Scientist: The target is a MaoC/PaaZ C-terminal domain-containing protein from Actinomycetes: MTHGATGLGSYEAWAELQAGTVLPSVTLEVTEQTVILVPVSTWDLFPGHHSPAYARSQGQPDMYLNTIALQGFVDRAITDHLGPDAWVRRRKIAMVDSVYPGDEIRGTATILAVRRGGESVEVDATVEVSTDRGVAVRAESTTHRYRSQ

The starting antibody Fv, numbered sequentially along each chain, is: VH: DVQLQESGPSLVKPSQTLSLTCSVTGDSIADDENSWIRKFPGNRLEYMGYVDPDGDTGYNPSLKSRISITRDTSKNQYYLDLNSVTTEDTATYYCANDRNEYWGQGTLVTVSA VL: DIVLTQSPATLSVTPGNSVSLSCRASQSVEYALHWYQQKSHESPRLLIKFASMSGSGIPSRFSGSGSGTDFTLSINSVETEDFGMYFCQQSADYHLTFGGGTKLEIK

Modelled complex:
Amino acid sequence: MTHGATGLGSYEAWAELQAGTVLPSVTLEVTEQTVILVPVSTWDLFPGHHSPAYARSQGQPDMYLNTIALQGFVDRAITDHLGPDAWVRRRKIAMVDSVYPGDEIRGTATILAVRRGGESVEVDATVEVSTDRGVAVRAESTTHRYRSQ
Amino acid sequence: DVQLQESGPSLVKPSQTLSLTCSVTGDSIADDENSWIRKFPGNRLEYMGYVDPDGDTGYNPSLKSRISITRDTSKNQYYLDLNSVTTEDTATYYCANDRNEYWGQGTLVTVSA
Amino acid sequence: DIVLTQSPATLSVTPGNSVSLSCRASQSVEYALHWYQQKSHESPRLLIKFASMSGSGIPSRFSGSGSGTDFTLSINSVETEDFGMYFCQQSADYHLTFGGGTKLEIK
């Protein structure tokens, strides 16, 4: 269900967000299938994302999620709570550690600023993605929503 | 590494249009907010405006009637046009992107008869 | 326009000592306050974003604090390469504005 725990689906609720708010975490269990599907469907054929043997030859313990998959999860940390009418205008992501099959990742967004226009609201947030080993991704996100129909 | 470089005339006559180019390497301007900032004599910085990934622009209200910021994503360049300049437009002009994380080296433009 | 007032205008310090630079906004900018350094003959360099988050590659002696209208940039144990201009900038409004700057100079 896309109705978030915060109830922030309306434009008015979005416009009332406050800096400092920490959104409820989202989680995802990462499987071998999770790791493979995004690079194959996006023509990212780097073997580190689908060959455990290759990844191990390069010093990784296993094949690992690619950047595009983690970008999507970062966006979920915002959109699962702010609703489907939000769109991500800017994303800056820093990979801190790799994510492997068997990991559970947790994404947590913190609101930094809300810019309110007459027809739109723009929200700046940070997102941290973590595993049981610590932070895997740090991101900055800017999302935008128009007052519309 | 992302690098930005301003280019254009260093001397412009009053009433003419000041036109500058920012050339970007190391990253695509198509995914970024690209801006122009200027520094006046006396160390005052003024944000001039931006063009965003959707091609939408936002301009400093004091410049809105005479400024245009455009881009060519195939050349990875973006541009500043400032119409009807006066001597008060003498400044060092900087291009910047990624929410002003990366800046060009700046180019001094003097407006003088 | 959101006006940012920086103080002091000039701050003289002996290397090794710590300093604090102030930026006050004419209305709340929440956390959307950023700090830049500009040394002579160089471009501005982002030091701190969103009041307290370090920019890329910025030494740990630089830190920021504050929210709303009152913000501080702190430099612990000033080094000789730190002398120059410091500017604050807000992004709470679509019309971004800068402060007038603080000059950090050797005492």
């Amino acid at each position: 269900m896309t109705h978030g725990a915060t109830g922030l689906g309306s434009y008015e609720a979005w416009a009332e967000l406050q800096a400092g708010t920490v959104l409820p975490s989202v989680t995802l269990e990462v499987t071998e299938q999770t790791v493979i599907l995004v690079p194959v469907s996006t023509w990212d054929l780097f073997p580190g994302h689908h060959s455990p043997a290759y990844a191990r030859s390069q010093g990784q313990p296993d094949m690992y999620l690619n950047t595009i998959a983690l970008q999507g999860f970062v966006d979920r940390a915002i959109t699962d709570h702010l609703g489907p009418d939000a769109w991500v205008r800017r994303r800056k992501i820093a990979m801190v550690d790799s994510v492997y099959p068997g990991d559970e990742i947790r994404g947590t967004a913190t609101i930094l600023a809300v810019r309110r226009g007459g027809e739109s609201v723009e929200v700046d947030a940070t997102v941290e993605v973590s595993t049981d080993r610590g932070v895997a991704v740090r991101a900055e996100s800017t999302t935008h929503r128009y007052r519309s129909q | 590494d992302v690098q930005l470089q301003e280019s254009g005339p260093s001397l412009v006559k009053p009433s003419q249009t000041l036109s500058l180019t920012c050339s970007v390497t190391g990253d695509s301007i198509a995914d970024d907010e690209n801006s122009w900032i200027r520094k006046f004599p006396g160390n005052r910085l003024e944000y001039m405006g931006y063009v965003d990934p959707d091609g939408d622009t936002g301009y400093n209200p004091s410049l809105k009637s005479r400024i245009s910021i455009t881009r060519d994503t195939s050349k990875n360049q973006y541009y500043l046009d400032l119409n009807s300049v006066t001597t008060e437009d003498t400044a060092t002009y900087y291009c910047a992107n990624d929410r002003n994380e990366y800046w060009g080296q700046g180019t001094l433009v003097t407006v003088s008869a | 326009d959101i006006v940012l007032t920086q103080s002091p205008a000039t701050l003289s310090v002996t290397p090794g000592n710590s300093v604090s630079l102030s930026c006050r906004a004419s209305q709340s900018v929440e956390y959307a306050l950023h700090w830049y350094q500009q040394k002579s003959h160089e471009s501005p360099r982002l030091l701190i974003k969103f009041a307290s988050m370090s920019g890329s590659g910025i030494p740990s002696r630089f830190s920021g604090s504050g929210s709303g209208t009152d913000f501080t940039l702190s430099i612990n144990s000033v080094e000789t390469e730190d002398f120059g201009m410091y500017f604050c900038q807000q992004s709470a409004d679509y019309h971004l504005t800068f402060g007038g700057g603080t000059k950090l100079e050797i005492k």

Every structure and every effect on binding here comes from computation, not from measurement.

What does light F50L do in CDR-L2?

Colleague: The predicted effect is negative, so the starting design remains the parent. Leucine keeps the position hydrophobic but gives up the flat aromatic ring. Neither version can be placed reliably on the target, so there are no contacts to explain the difference.

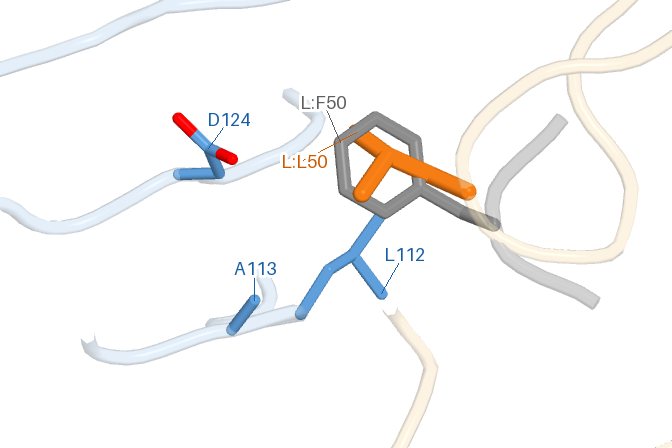
Light F50L near target L112, A113 and D124, with the old side chain in gray, the new one in orange and target residues in blue. Dashes in these pictures mark polar contacts in a single prediction; some don't hold up in repeat predictions, and the text doesn't count them.

Scientist: What about light Y94F, in CDR-L3?

Colleague: The modelled interface improves, and this mutant becomes the parent. With tyrosine there is no dependable pose, whereas phenylalanine lies against target R115, R116, G117, E122 and H144. Only a hydroxyl is removed, which suggests that this patch suits a ring without a polar tip.

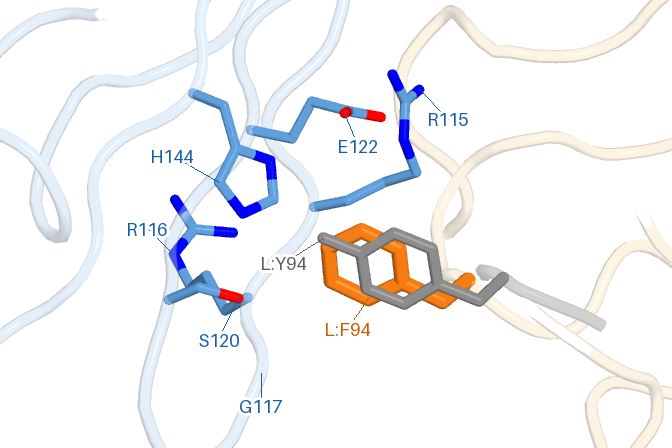
Light Y94F with target R115, R116, G117, E122 and H144.

Scientist: How does light A32T fare in CDR-L1?

Colleague: It is far less likely to bind, by the model, and is dropped. The alanine just grazes target A113, and with threonine the antibody has no convincing placement. There may be too little room for a branched side chain where the methyl sits.

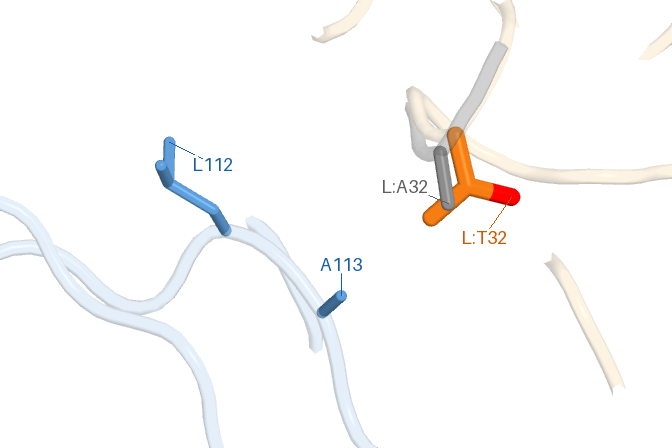
Light A32T beside target L112 and A113.

Scientist: And light A92E, in CDR-L3?

Colleague: The modelled interface deteriorates sharply, so alanine stays. It makes only glancing contact with target V114 and R115, yet glutamate leaves the whole pose uncertain. An acid beside an arginine sounds attractive, but a longer, charged side chain probably fits poorly in this spot.

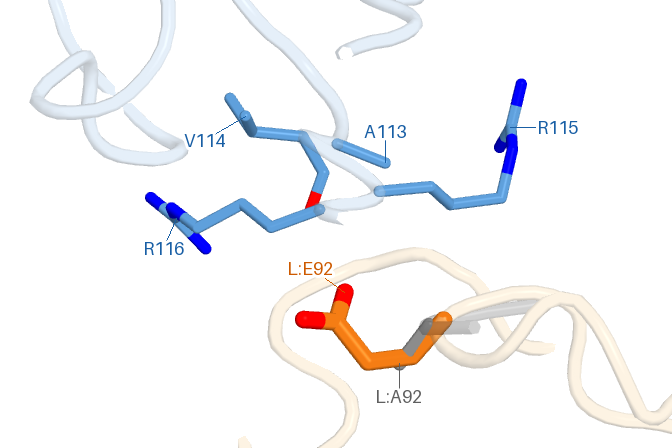
Light A92E with target A113, V114, R115 and R116.

Scientist: What happens with light F94Q?

Colleague: The predicted effect is strongly negative, and the parent keeps phenylalanine. The ring rests against target R115 through G117, E122 and H144, while glutamine yields no trustworthy pose. Since tyrosine also does worse, a flat, nonpolar side chain seems the best match for this surface.

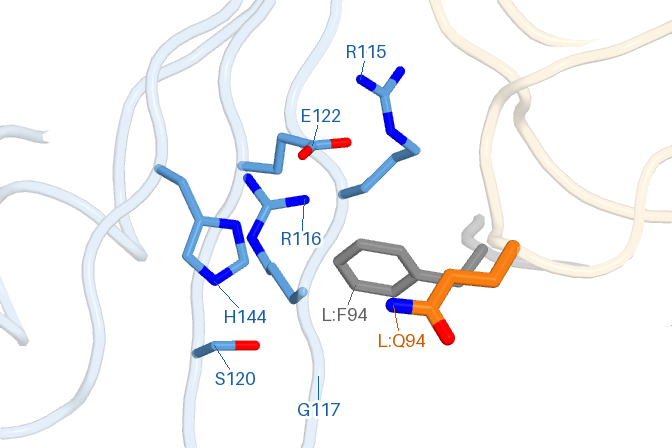
Light F94Q amid target R115, R116, G117, E122 and H144.

Scientist: What does the framework mutation light K49Y do?

Colleague: By the model, this mutant is much less likely to bind, and it is set aside. The lysine forms a salt bridge with target E140, despite lying near the positive target K92. Tyrosine cannot form that ion pair, which may be why the pose becomes unreliable.

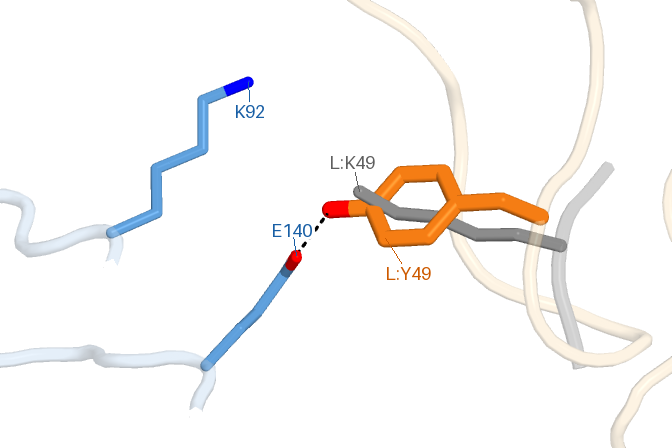
Light K49Y with target K92 and E140.

Scientist: How about heavy D54F, in CDR-H2?

Colleague: The predicted effect is positive, and the mutation joins light Y94F in the parent. The aspartate touches and hydrogen-bonds to target W87 and forms a salt bridge with target R89. Phenylalanine gives up those polar bonds and leans against both residues. An aromatic face suits tryptophan and arginine, and that packing apparently outweighs the lost charge pair.

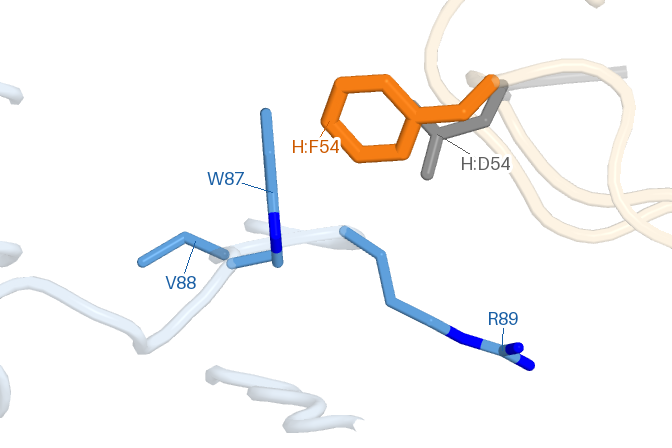
Heavy D54F next to target W87, V88 and R89.

Scientist: What comes of light Y31L, in CDR-L1?

Colleague: This mutant is more likely to bind, by the model, and becomes the parent. Tyrosine and leucine both sit against target A19, so the contacts alone don't explain the gain. A smaller aliphatic side chain may simply fit better beside that alanine's methyl.

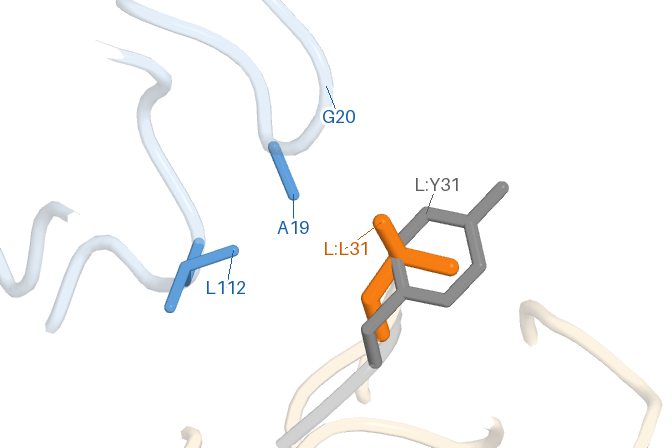
Light Y31L with target A19, G20 and L112.

Scientist: And light A92L?

Colleague: The modelled interface deteriorates, so alanine is retained again. Leucine still only brushes target V114 and R115. Elsewhere, light E30 gains a hydrogen bond to the backbone of target V114, but light F94 loses contact with target R116 and H144. Taken with the glutamate result, this suggests that extra bulk here disturbs how the loop sits.

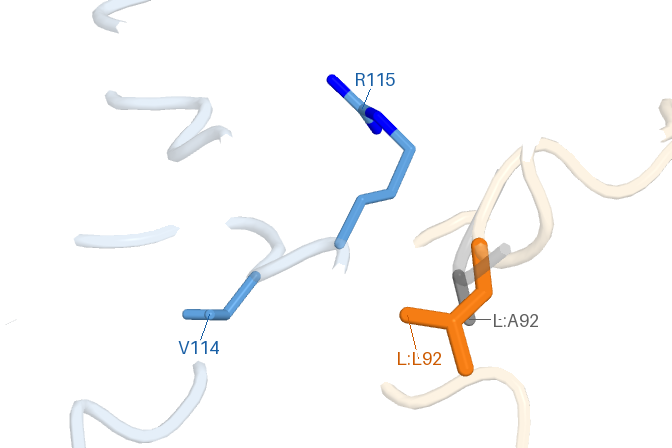
Light A92L beside target V114 and R115.

Scientist: What is the effect of light K49H?

Colleague: The predicted effect is negative, and lysine stays. The salt bridge to target E140 becomes a hydrogen bond, while heavy F54 loses its packing with target R89, and heavy D98 with target K92. Histidine is shorter and mostly neutral. It costs less than tyrosine, but both results point to a preference for a long, positive side chain.

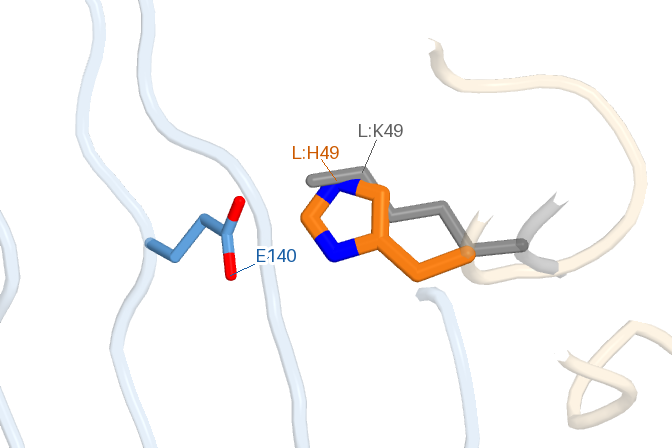
Light K49H with target E140.

Scientist: What about heavy D31S, in CDR-H1?

Colleague: The modelled interface is essentially unchanged, and the mutation is not kept. The aspartate only skims target R91, and serine has no lasting contact with the target. Neither seems to contribute much.

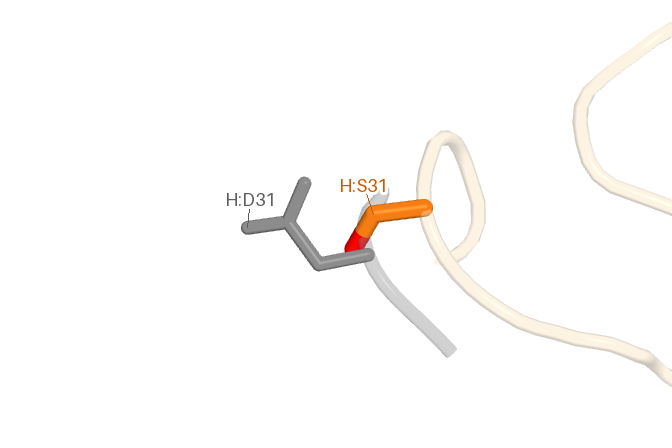
Heavy D31S, with no target residue close enough to be drawn.

Scientist: How does light L96R fare in CDR-L3?

Colleague: The modelled interface improves, making this mutant the parent. Leucine has no consistent target contact, and arginine comes near target R115, a like charge that should repel it. Light F94 also loses contact with target H144. However, heavy P53 now rests against target R90, and heavy D56 gains a salt bridge with target R89. The local contacts don't explain the gain, which may come from a shift in how the heavy chain sits.

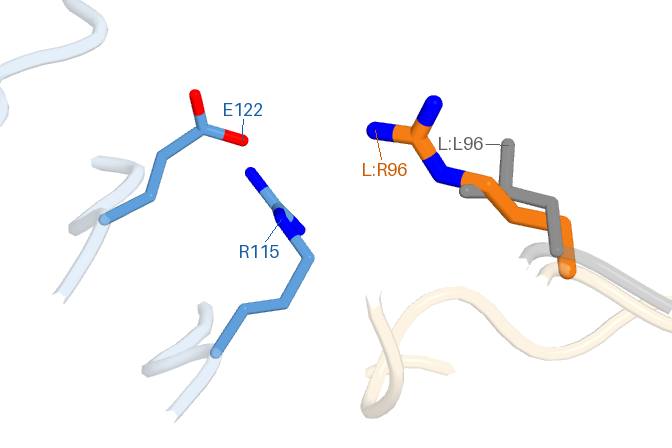
Light L96R near target R115 and E122.

Scientist: What does light E30Q do in CDR-L1?

Colleague: The predicted effect is about neutral, so the parent keeps glutamate. Both side chains lie against target A19. The salt bridge with target R116 gives way to a hydrogen bond with the backbone of target V114, apparently an even trade.

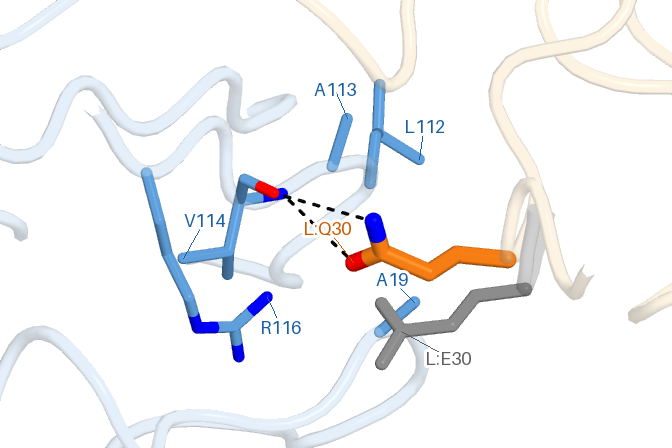
Light E30Q with target A19, V114 and R116.

Scientist: And heavy F54W?

Colleague: By the model, it is about as likely to bind as the parent, which stays as it is. In this parent, phenylalanine contacts target R89, while tryptophan reaches target W87 as well. Heavy D52 also ends up near the like-charged target E122, which might offset the added packing. Either ring seems to serve.

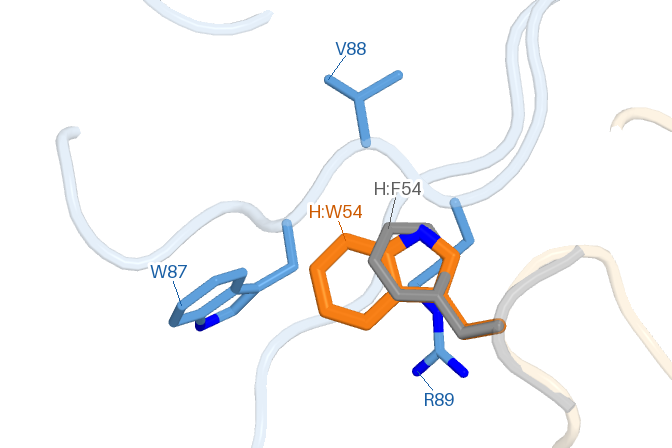
Heavy F54W alongside target W87, V88 and R89.

Scientist: What happens with light S91Y, in CDR-L3?

Colleague: The modelled interface holds roughly steady, and serine is retained. Both residues hydrogen-bond to target R115 through their backbone, and tyrosine adds packing against that arginine. The close approach of light R96 to target R115 disappears, but so does the contact of heavy P53 with target R90. The gains and losses may cancel.

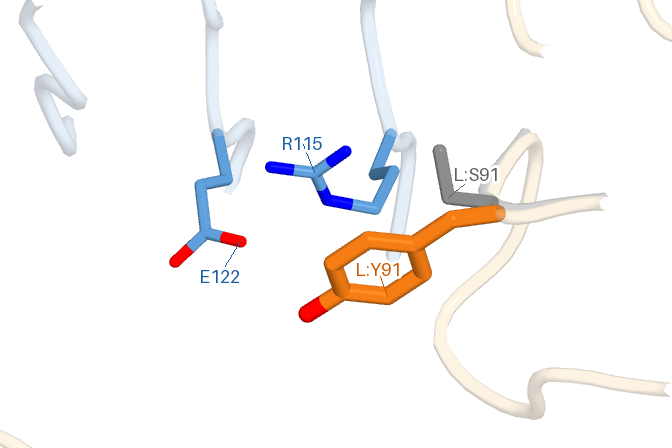
Light S91Y with target R115 and E122.

Scientist: Which design comes out best overall?

Colleague: The one carrying heavy D54F and light Y31L+Y94F+L96R. By the model, it is far more likely to bind than the starting design, though confidence in its predicted interface is only moderate.

Its sequence is: VH: DVQLQESGPSLVKPSQTLSLTCSVTGDSIADDENSWIRKFPGNRLEYMGYVDPFGDTGYNPSLKSRISITRDTSKNQYYLDLNSVTTEDTATYYCANDRNEYWGQGTLVTVSA VL: DIVLTQSPATLSVTPGNSVSLSCRASQSVELALHWYQQKSHESPRLLIKFASMSGSGIPSRFSGSGSGTDFTLSINSVETEDFGMYFCQQSADFHRTFGGGTKLEIK

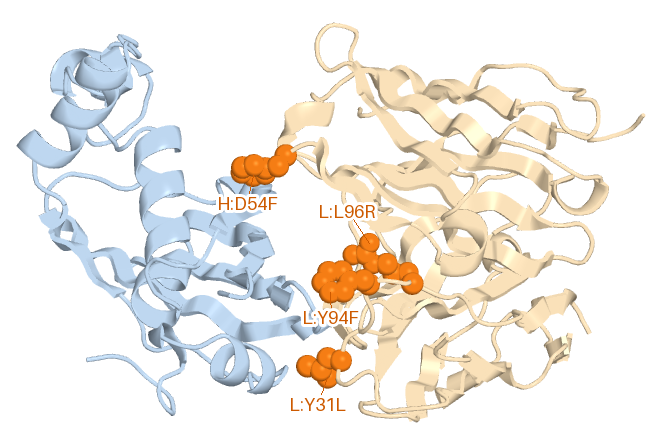
The whole final complex, with the target in pale blue, the binder in pale orange and side chains that differ from the start as orange spheres.

Scientist: So what does this target want from a binder?

Colleague: The predictions favor acids facing its basic residues, many of which lie on strands. Heavy D27 and D32 pair with target K92, heavy D52 and D56 with target R89, and heavy D98 with target R90. Positive side chains meet its acids, with light K49 at target E140 and heavy R99 at target D124, while light F50 and M53 cover target L112. Of these, only light K49 and F50 are probed by mutation, so the other roles rest on the modelled structure alone.

They also favor rings against arginines: phenylalanine at light 94 for target R115, and phenylalanine or tryptophan at heavy 54 for target R89. Leucine is preferred to tyrosine at light 31, beside target A19, and arginine to leucine at light 96, perhaps indirectly. Heavy 31, light 30 and light 91 tolerate the replacements tried, with no predicted gain.

The predictions argue against enlarging the alanines at light 32 and 92, adding polarity at light 94, swapping the ring at light 50 for leucine, or giving up the lysine at light 49.